The target was a ParB-like nuclease family protein from Burkholderia. Its binding site spanned an arginine-rich N-terminal helix, a second helix bearing hydrophobic side chains, and nearby loops.

Target sequence: MNEARGTAALRLSRRIILLPPARLRPTEAFIEARVREVSLEIEAAGYWRHPVWVERTSGVIMDGHHRREFALRRGYARVPCLMLDYSQVVLESRRPELDLGPIDVILRGLTRSPYPAKTTRHRLRDDDTFDCRVSLVQLRDGPASDNVHGMPAATDQ

The starting design, a 92-residue minibinder that met the target with two helices: MEGLSPEEREQRRALEALEEIIDEAYRGDEMIDRLGSSLLDKAAAVAMEEGGEAGAEFVARVMRRVFKLQRIRAELSKLMFEALKAMEEVEQ

Predicted starting complex, target first:
């Protein structure tokens, strides 16, 4: 009884898992100055607060391109990811002449043809925010990506 | 179901059946998720080797097929939710 309810709750809840930053596929260009700002913020805090939003099937980034770039440059083994599908997210174009949908965004990530910066905006449909508190020490040395589909979600400490 | 009343045994069996439904739906969802991810990873690799418009068109075709599978996962999620609600009703 409790195991089945726990399984359903995990499937129905939003989960934060730790993934190698190299497995994530950018869909939008990043801004160099913003990477520096994010780097200073995270290092000063000593923990990661805002997970990268990731489309769970393709590994494309919905939000968090600058945080991924920070992790790559600093050699972190993993980054906290909020695994989502587009039923949970509202996608908007910041370019009024461009009519784009989820498939277009995912294609950009899969073909390594990211949009220019500030092209898309993603919001959670239920207006929840998801924060975490994952220490940078934990992110430096961690298990491989096989935590993606069968492990308890990595969560705040 | 020794030690329980007939009504308690029936309730326990109902809860166990609902748990099995949830477990099977969850396994199906995980299987479709892994298959979709694997297919997109492989399609992306082909696109890198092929390059250009042909590579992008191939990935788009695979992607559209994979995302049809995501609709099935939505049905599995609905089933898990309905079974969970049914368990709550049985327990009340």
């Amino acid at each position: 009884m409790n195991e089945a309810r726990g399984t359903a709750a995990l499937r129905l809840s939003r989960r934060i898992i730790l993934l190698p930053p190299a497995r994530l596929r950018p869909t939008e260009a990043f801004i160099e100055a913003r990477v520096r700002e994010v780097s200073l913020e995270i290092e000063a805090a000593g923990y990661w607060r805002h997970p990268v939003w990731v489309e769970r099937t393709s590994g494309v980034i919905m939000d968090g391109h600058h945080r991924r770039e920070f992790a790559l440059r600093r050699g972190y083994a993993r980054v906290p990811c909020l695994m989502l599908d587009y039923s949970q997210v509202v996608l908007e174009s910041r370019r009024p002449e461009l009519d784009l949908g989820p498939i277009d965004v995912i294609l950009r990530g899969l073909t390594r043809s990211p949009y220019p910066a500030k092209t898309t905006r993603h919001r959670l449909r239920d207006d929840d925010t998801f924060d975490c508190r994952v220490s940078l020490v934990q992110l430096r040395d961690g298990p491989a990506s096989d935590n993606v589909h069968g492990m308890p979600a990595a969560t705040d400490q | 179901m020794e030690g329980l009343s007939p009504e308690e045994r029936e309730q326990r069996r109902a809860l166990e059946a609902l748990e099995e439904i949830i477990d099977e739906a969850y396994r199906g969802d995980e299987m479709i998720d892994r298959l979709g991810s694997s297919l997109l990873d492989k399609a992306a690799a082909v696109a890198m080797e092929e390059g250009g418009e042909a590579g992008a068109e191939f990935v788009a075709r695979v992607m559209r097929r994979v995302f049809k599978l995501q609709r099935i996962r939505a049905e599995l999620s609905k089933l898990m939710f309905e079974a969970l609600k049914a368990m709550e009703e049985v327990e009340q």

All structures and binding outcomes here were computed, and none came from experiment. Each candidate mutated the parent, meaning the best binder up to that point.

## Candidate 1: M63→I

M63→I was predicted to boost binding greatly. On binder helix 2, isoleucine lay against the same target residues as methionine had: I103, I106, L107 and L110. Nearby, binder A44 gained contact with target L110, and binder R64 with target I103. The more rigid, branched side chain may have fitted this hydrophobic patch more snugly. The candidate became the parent.

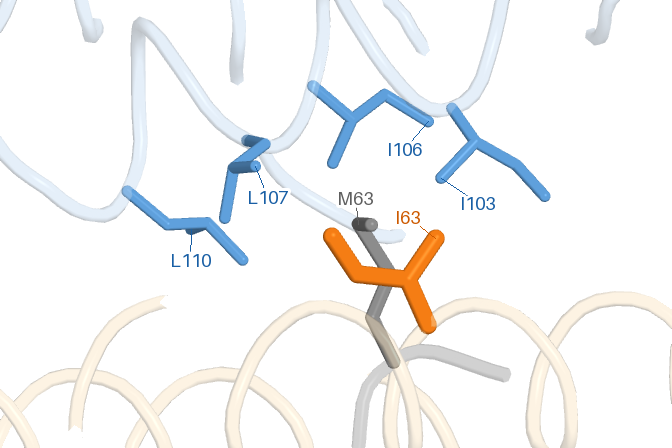
M63→I beside target I103, I106, L107 and L110, with the old side chain gray, the new one orange and target residues blue. In every panel, a dashed line is a polar contact in that particular model; the description keeps to bonds found in a majority of the models.

## Candidate 2: D29→M

Judged against the parent, D29→M conferred improved predicted binding. On helix 1, aspartate had formed a salt bridge with target R11, whereas methionine found no lasting partner. Target R11 instead paired with binder D23 and no longer sat close to the like charge of binder R73, so the benefit was plausibly indirect. The mutation was kept.

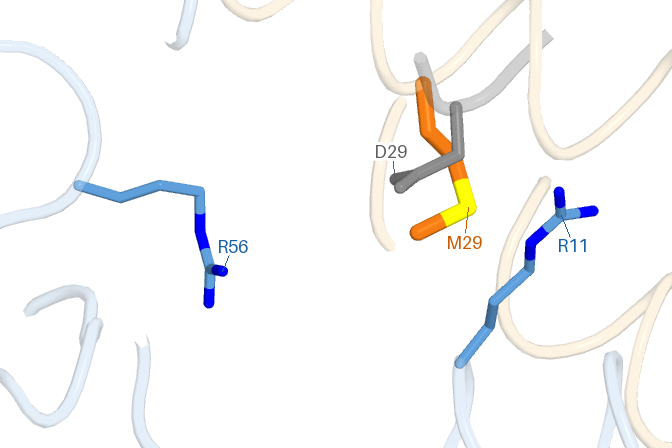
D29→M with target R11 and R56.

## Candidate 3: S37→I

S37→I kept modelled affinity about the same. This helix 1 position exchanged a hydrogen bond to the backbone of target T57 for packing against that residue, perhaps an even trade. The parent stood.

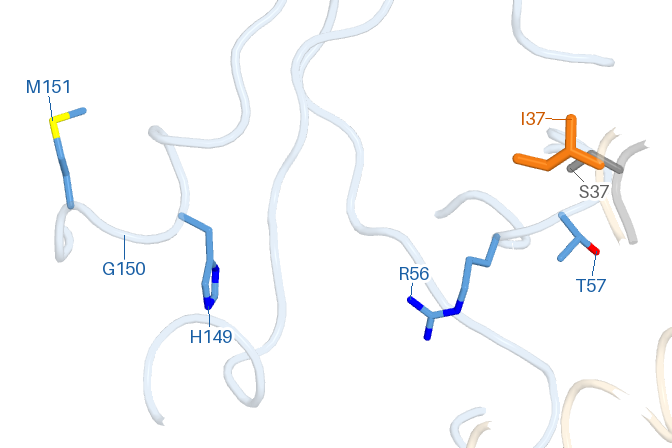
S37→I with target R56, T57 and H149.

## Candidate 4: Y26→E

In the prediction, Y26→E appeared neutral. The helix 1 tyrosine had rested against target R11 and hydrogen-bonded to target R15. Glutamate replaced both contacts with a salt bridge to that same R11, which may have offset the loss. Tyrosine was retained.

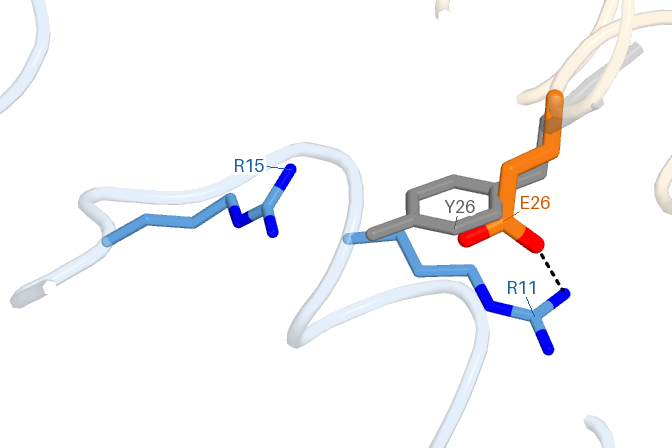
Y26→E with target R11 and R15.

## Candidate 5: E91→D

Relative to the parent, E91→D conferred no clear change in computed binding. At the end of helix 2, the shorter acid preserved the salt bridge to target R5, though it stopped touching target M1. It was not carried forward.

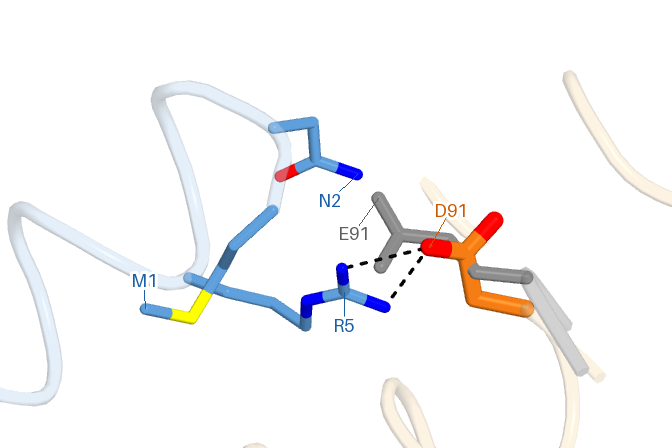
E91→D with target M1, N2 and R5.

## Candidate 6: D33→Q

D33→Q left expected affinity essentially unchanged. Glutamine on helix 1 still leaned on target R56 and added a hydrogen bond to its backbone. Such bonds compete with water, which may explain the lack of gain. The parent stayed.

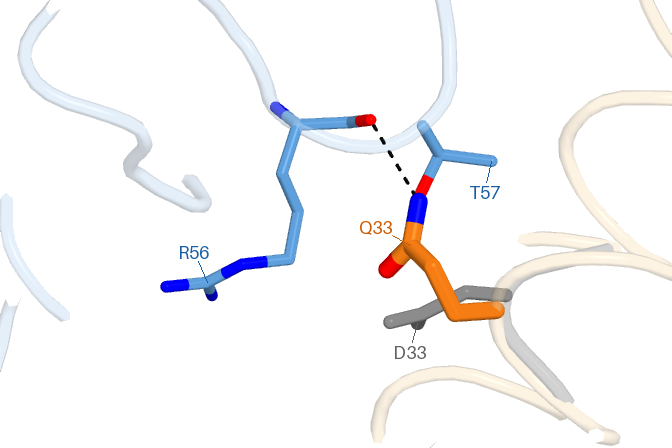
D33→Q with target R56 and T57.

## Candidate 7: E91→A

E91→A appeared neutral in the model. Alanine still touched target M1 but gave up the salt bridge to target R5, suggesting that this peripheral charge pair contributed little. Glutamate remained in the parent.

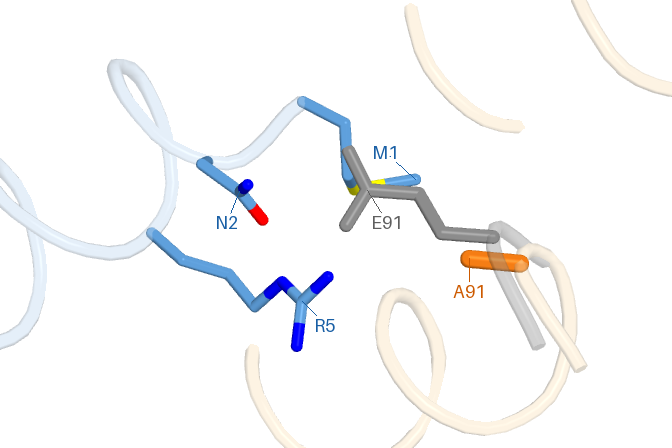
E91→A with target M1, N2 and R5.

## Candidate 8: I63→W

Compared with the parent, I63→W conferred diminished predicted binding. Tryptophan kept target I103 and I106 and reached E55, but lost the target's L107 and L110. Binder R64 and F67 also lost contact with target I103, and F67 with target P102. The bulky ring probably disturbed the surrounding fit, and it was dropped.

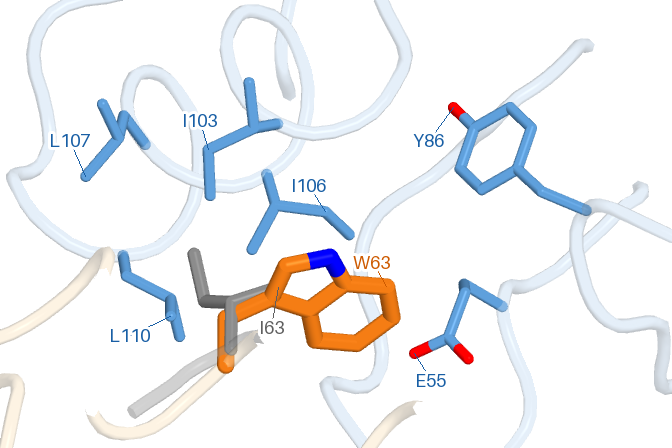
I63→W with target E55, Y86, I103, I106, L107 and L110.

## Candidate 9: R34→Y

R34→Y held computed affinity roughly level. Neither side chain at this helix 1 position engaged the target consistently, and the loss of binder S37's hydrogen bond to target T57 carried no evident cost. The mutation was set aside.

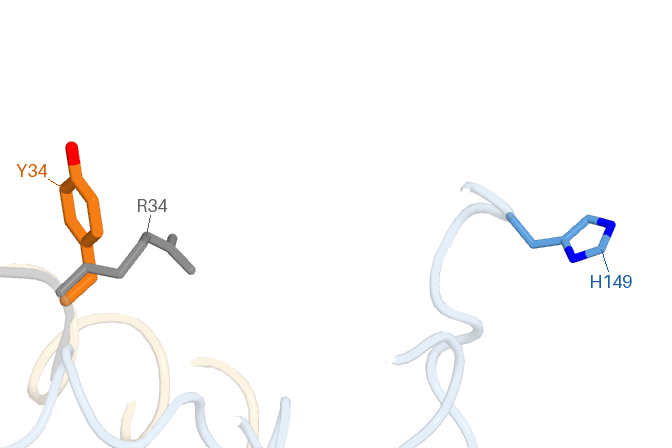
R34→Y with target H149.

## Candidate 10: V59→L + A60→K

V59→L + A60→K appeared to boost binding in the prediction. On helix 2, leucine maintained valine's contacts with target L107 and L110. Alanine had only grazed target I103, whereas lysine lay along target I103 and L107 and formed a salt bridge with target D104. Elsewhere, binder M48 gained target T111, while binder I63 lost target L110 and binder S37 lost its hydrogen bond.

Lysine's hydrocarbon stem and charged tip plausibly suited a hydrophobic patch with an acidic rim, but neither mutation was tested alone, so neither could take the credit. Both entered the parent.

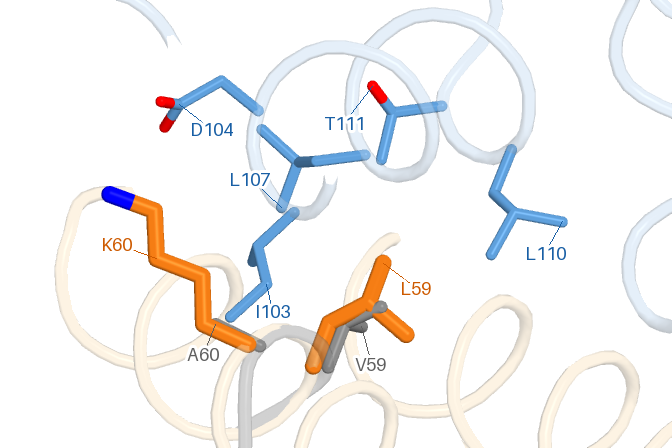
V59→L + A60→K with target I103, D104, L107, L110 and T111.

## Candidate 11: A44→Y

Against the new parent, A44→Y conferred weaker modelled binding. Tyrosine on helix 1 pressed against target L110, which alanine had only brushed. However, binder L40 lost that leucine, binder D33 lost target R56, and binder D41 lost its salt bridge to target R25. The large ring may have displaced its neighbours, and alanine stayed.

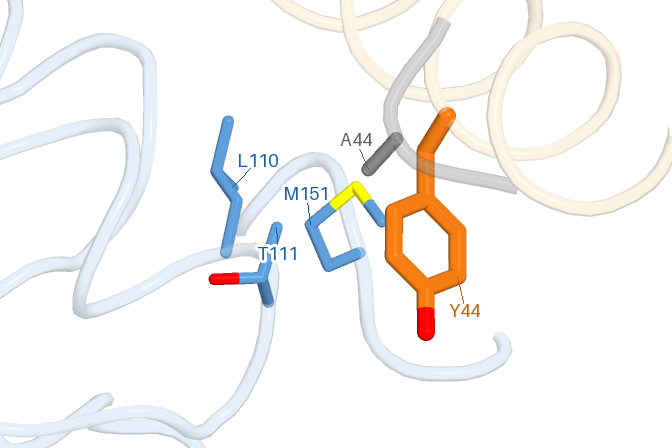
A44→Y with target L110, T111 and M151.

## Candidate 12: E88→D

E88→D kept predicted affinity about where it was. Shortening this helix 2 acid removed a marginal contact with target R5. Binder L84 also lost that arginine and binder F81 lost target L12, suggesting a forgiving end of the interface. The parent was retained.

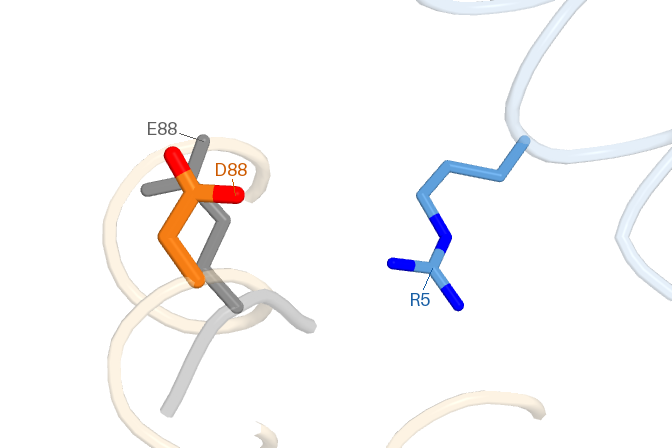
E88→D with target R5.

## Candidate 13: L40→Q

L40→Q was computed to be neutral. The helix 1 leucine had nestled against target T57, S58 and L110; glutamine kept target L110 and hydrogen-bonded to target T57. Binder S37 regained its hydrogen bond, and binder A44 and I63 settled onto target L110, possibly compensating for lost packing. Leucine stayed.

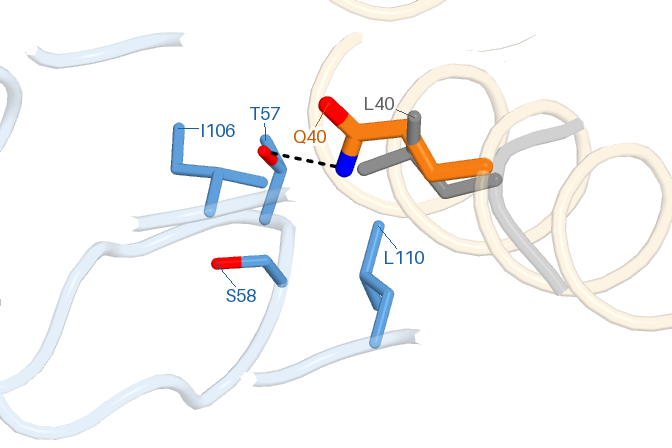
L40→Q with target T57, S58, I106 and L110.

## Candidate 14: M80→A

Set beside the parent, M80→A conferred no real change in expected binding. Methionine on helix 2 had covered target R11 and L12, while alanine scarcely reached the latter. Binder Y26 gained packing and a backbone hydrogen bond with target L12, perhaps making up the difference. The mutation was not kept.

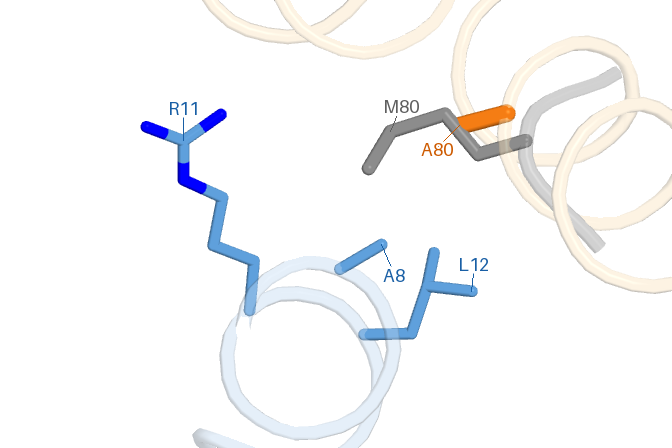
M80→A with target A8, R11 and L12.

## Candidate 15: D33→E + F67→E

D33→E + F67→E lowered predicted affinity. Binder position 33 still touched target R56, but glutamate at 67 on helix 2 lost all of phenylalanine's contacts with target P102, I103 and I106. Replacing an aromatic ring with a charge beside a hydrophobic patch was the likelier cause, although no candidate isolated it. Both mutations were discarded.

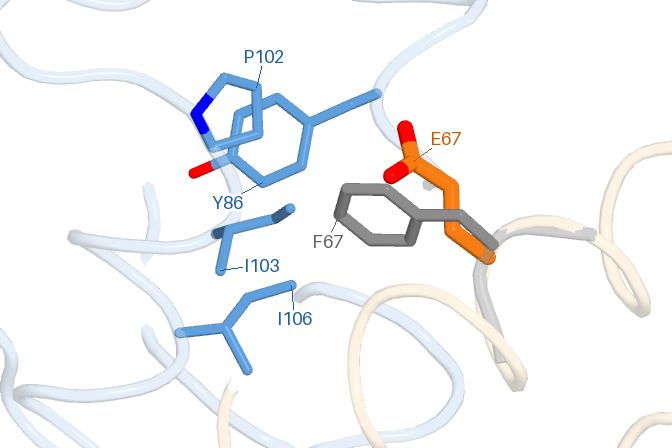
F67→E with target Y86, P102, I103 and I106.

## Candidate 16: Y26→E

Y26→E, now made in the updated parent, again appeared neutral in the model. Glutamate gave up tyrosine's contact with target R11 and only skimmed target R15. Binder E19, I22 and M87 also lost packing against the target's N-terminal helix. The contacts did not explain why this cost so little, and the parent stood.

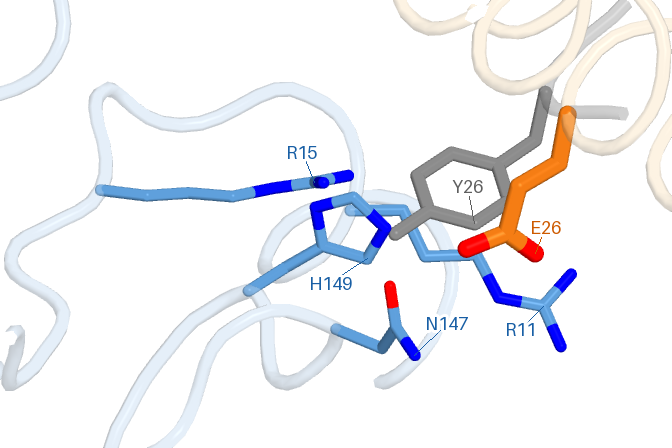
Y26→E with target R11, R15, N147 and H149.

## Candidate 17: D41→Q

Judged against the parent, D41→Q conferred no appreciable change in predicted binding. The salt bridge from helix 1 to target R25 dwindled to a glancing contact, so that pair probably added little. The mutation was not adopted.

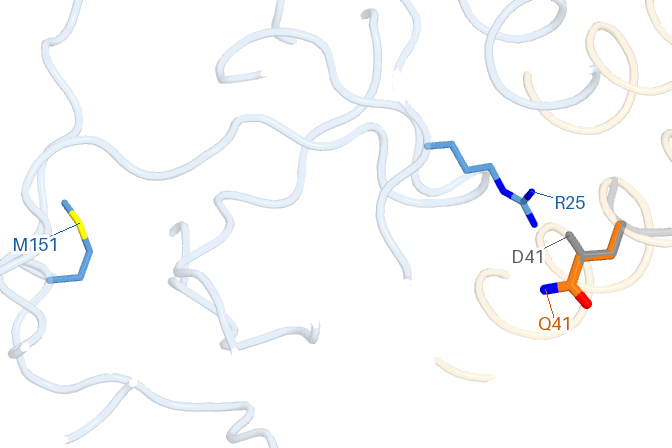
D41→Q with target R25 and M151.

## The final design and what the predictions favored

The best design was candidate 10, carrying D29→M + V59→L + A60→K + M63→I. It was predicted to bind far better than the start, with a confidently modelled interface.

Final sequence: MEGLSPEEREQRRALEALEEIIDEAYRGMEMIDRLGSSLLDKAAAVAMEEGGEAGAEFLKRVIRRVFKLQRIRAELSKLMFEALKAMEEVEQ

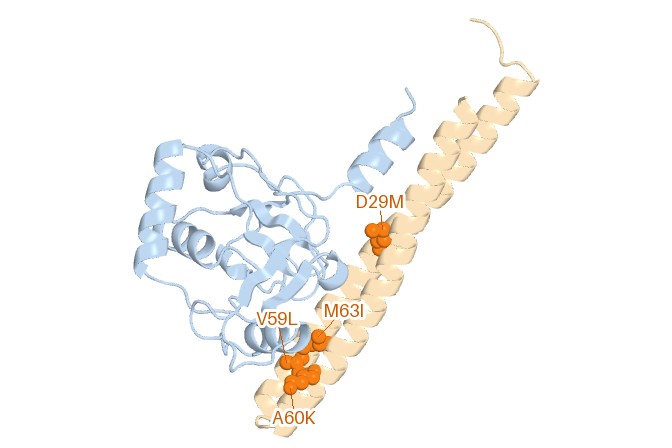
The final complex, with the target pale blue, the binder pale orange and side chains that differ from the start as orange spheres.

Above all, the predictions favored a close fit between binder helix 2 and the target's hydrophobic P102, I103, I106, L107 and L110. At binder position 63, compact isoleucine did better than methionine or tryptophan. Leucine at 59 and lysine at 60 were favored as a pair, with the lysine reaching target D104, and binder position 67 appeared to need a hydrophobic side chain such as phenylalanine.

On binder helix 1, methionine was favored over aspartate at 29, despite making no steady contact, and alanine over tyrosine at 44. Binder positions 26, 33, 34, 37, 40, 41, 80, 88 and 91 tolerated the single mutations tried, even those that removed salt bridges to target R5 or R25. The changes to avoid, by these predictions, all bordered the hydrophobic patch: bulky rings at binder positions 44 and 63, and probably a negative charge at 67.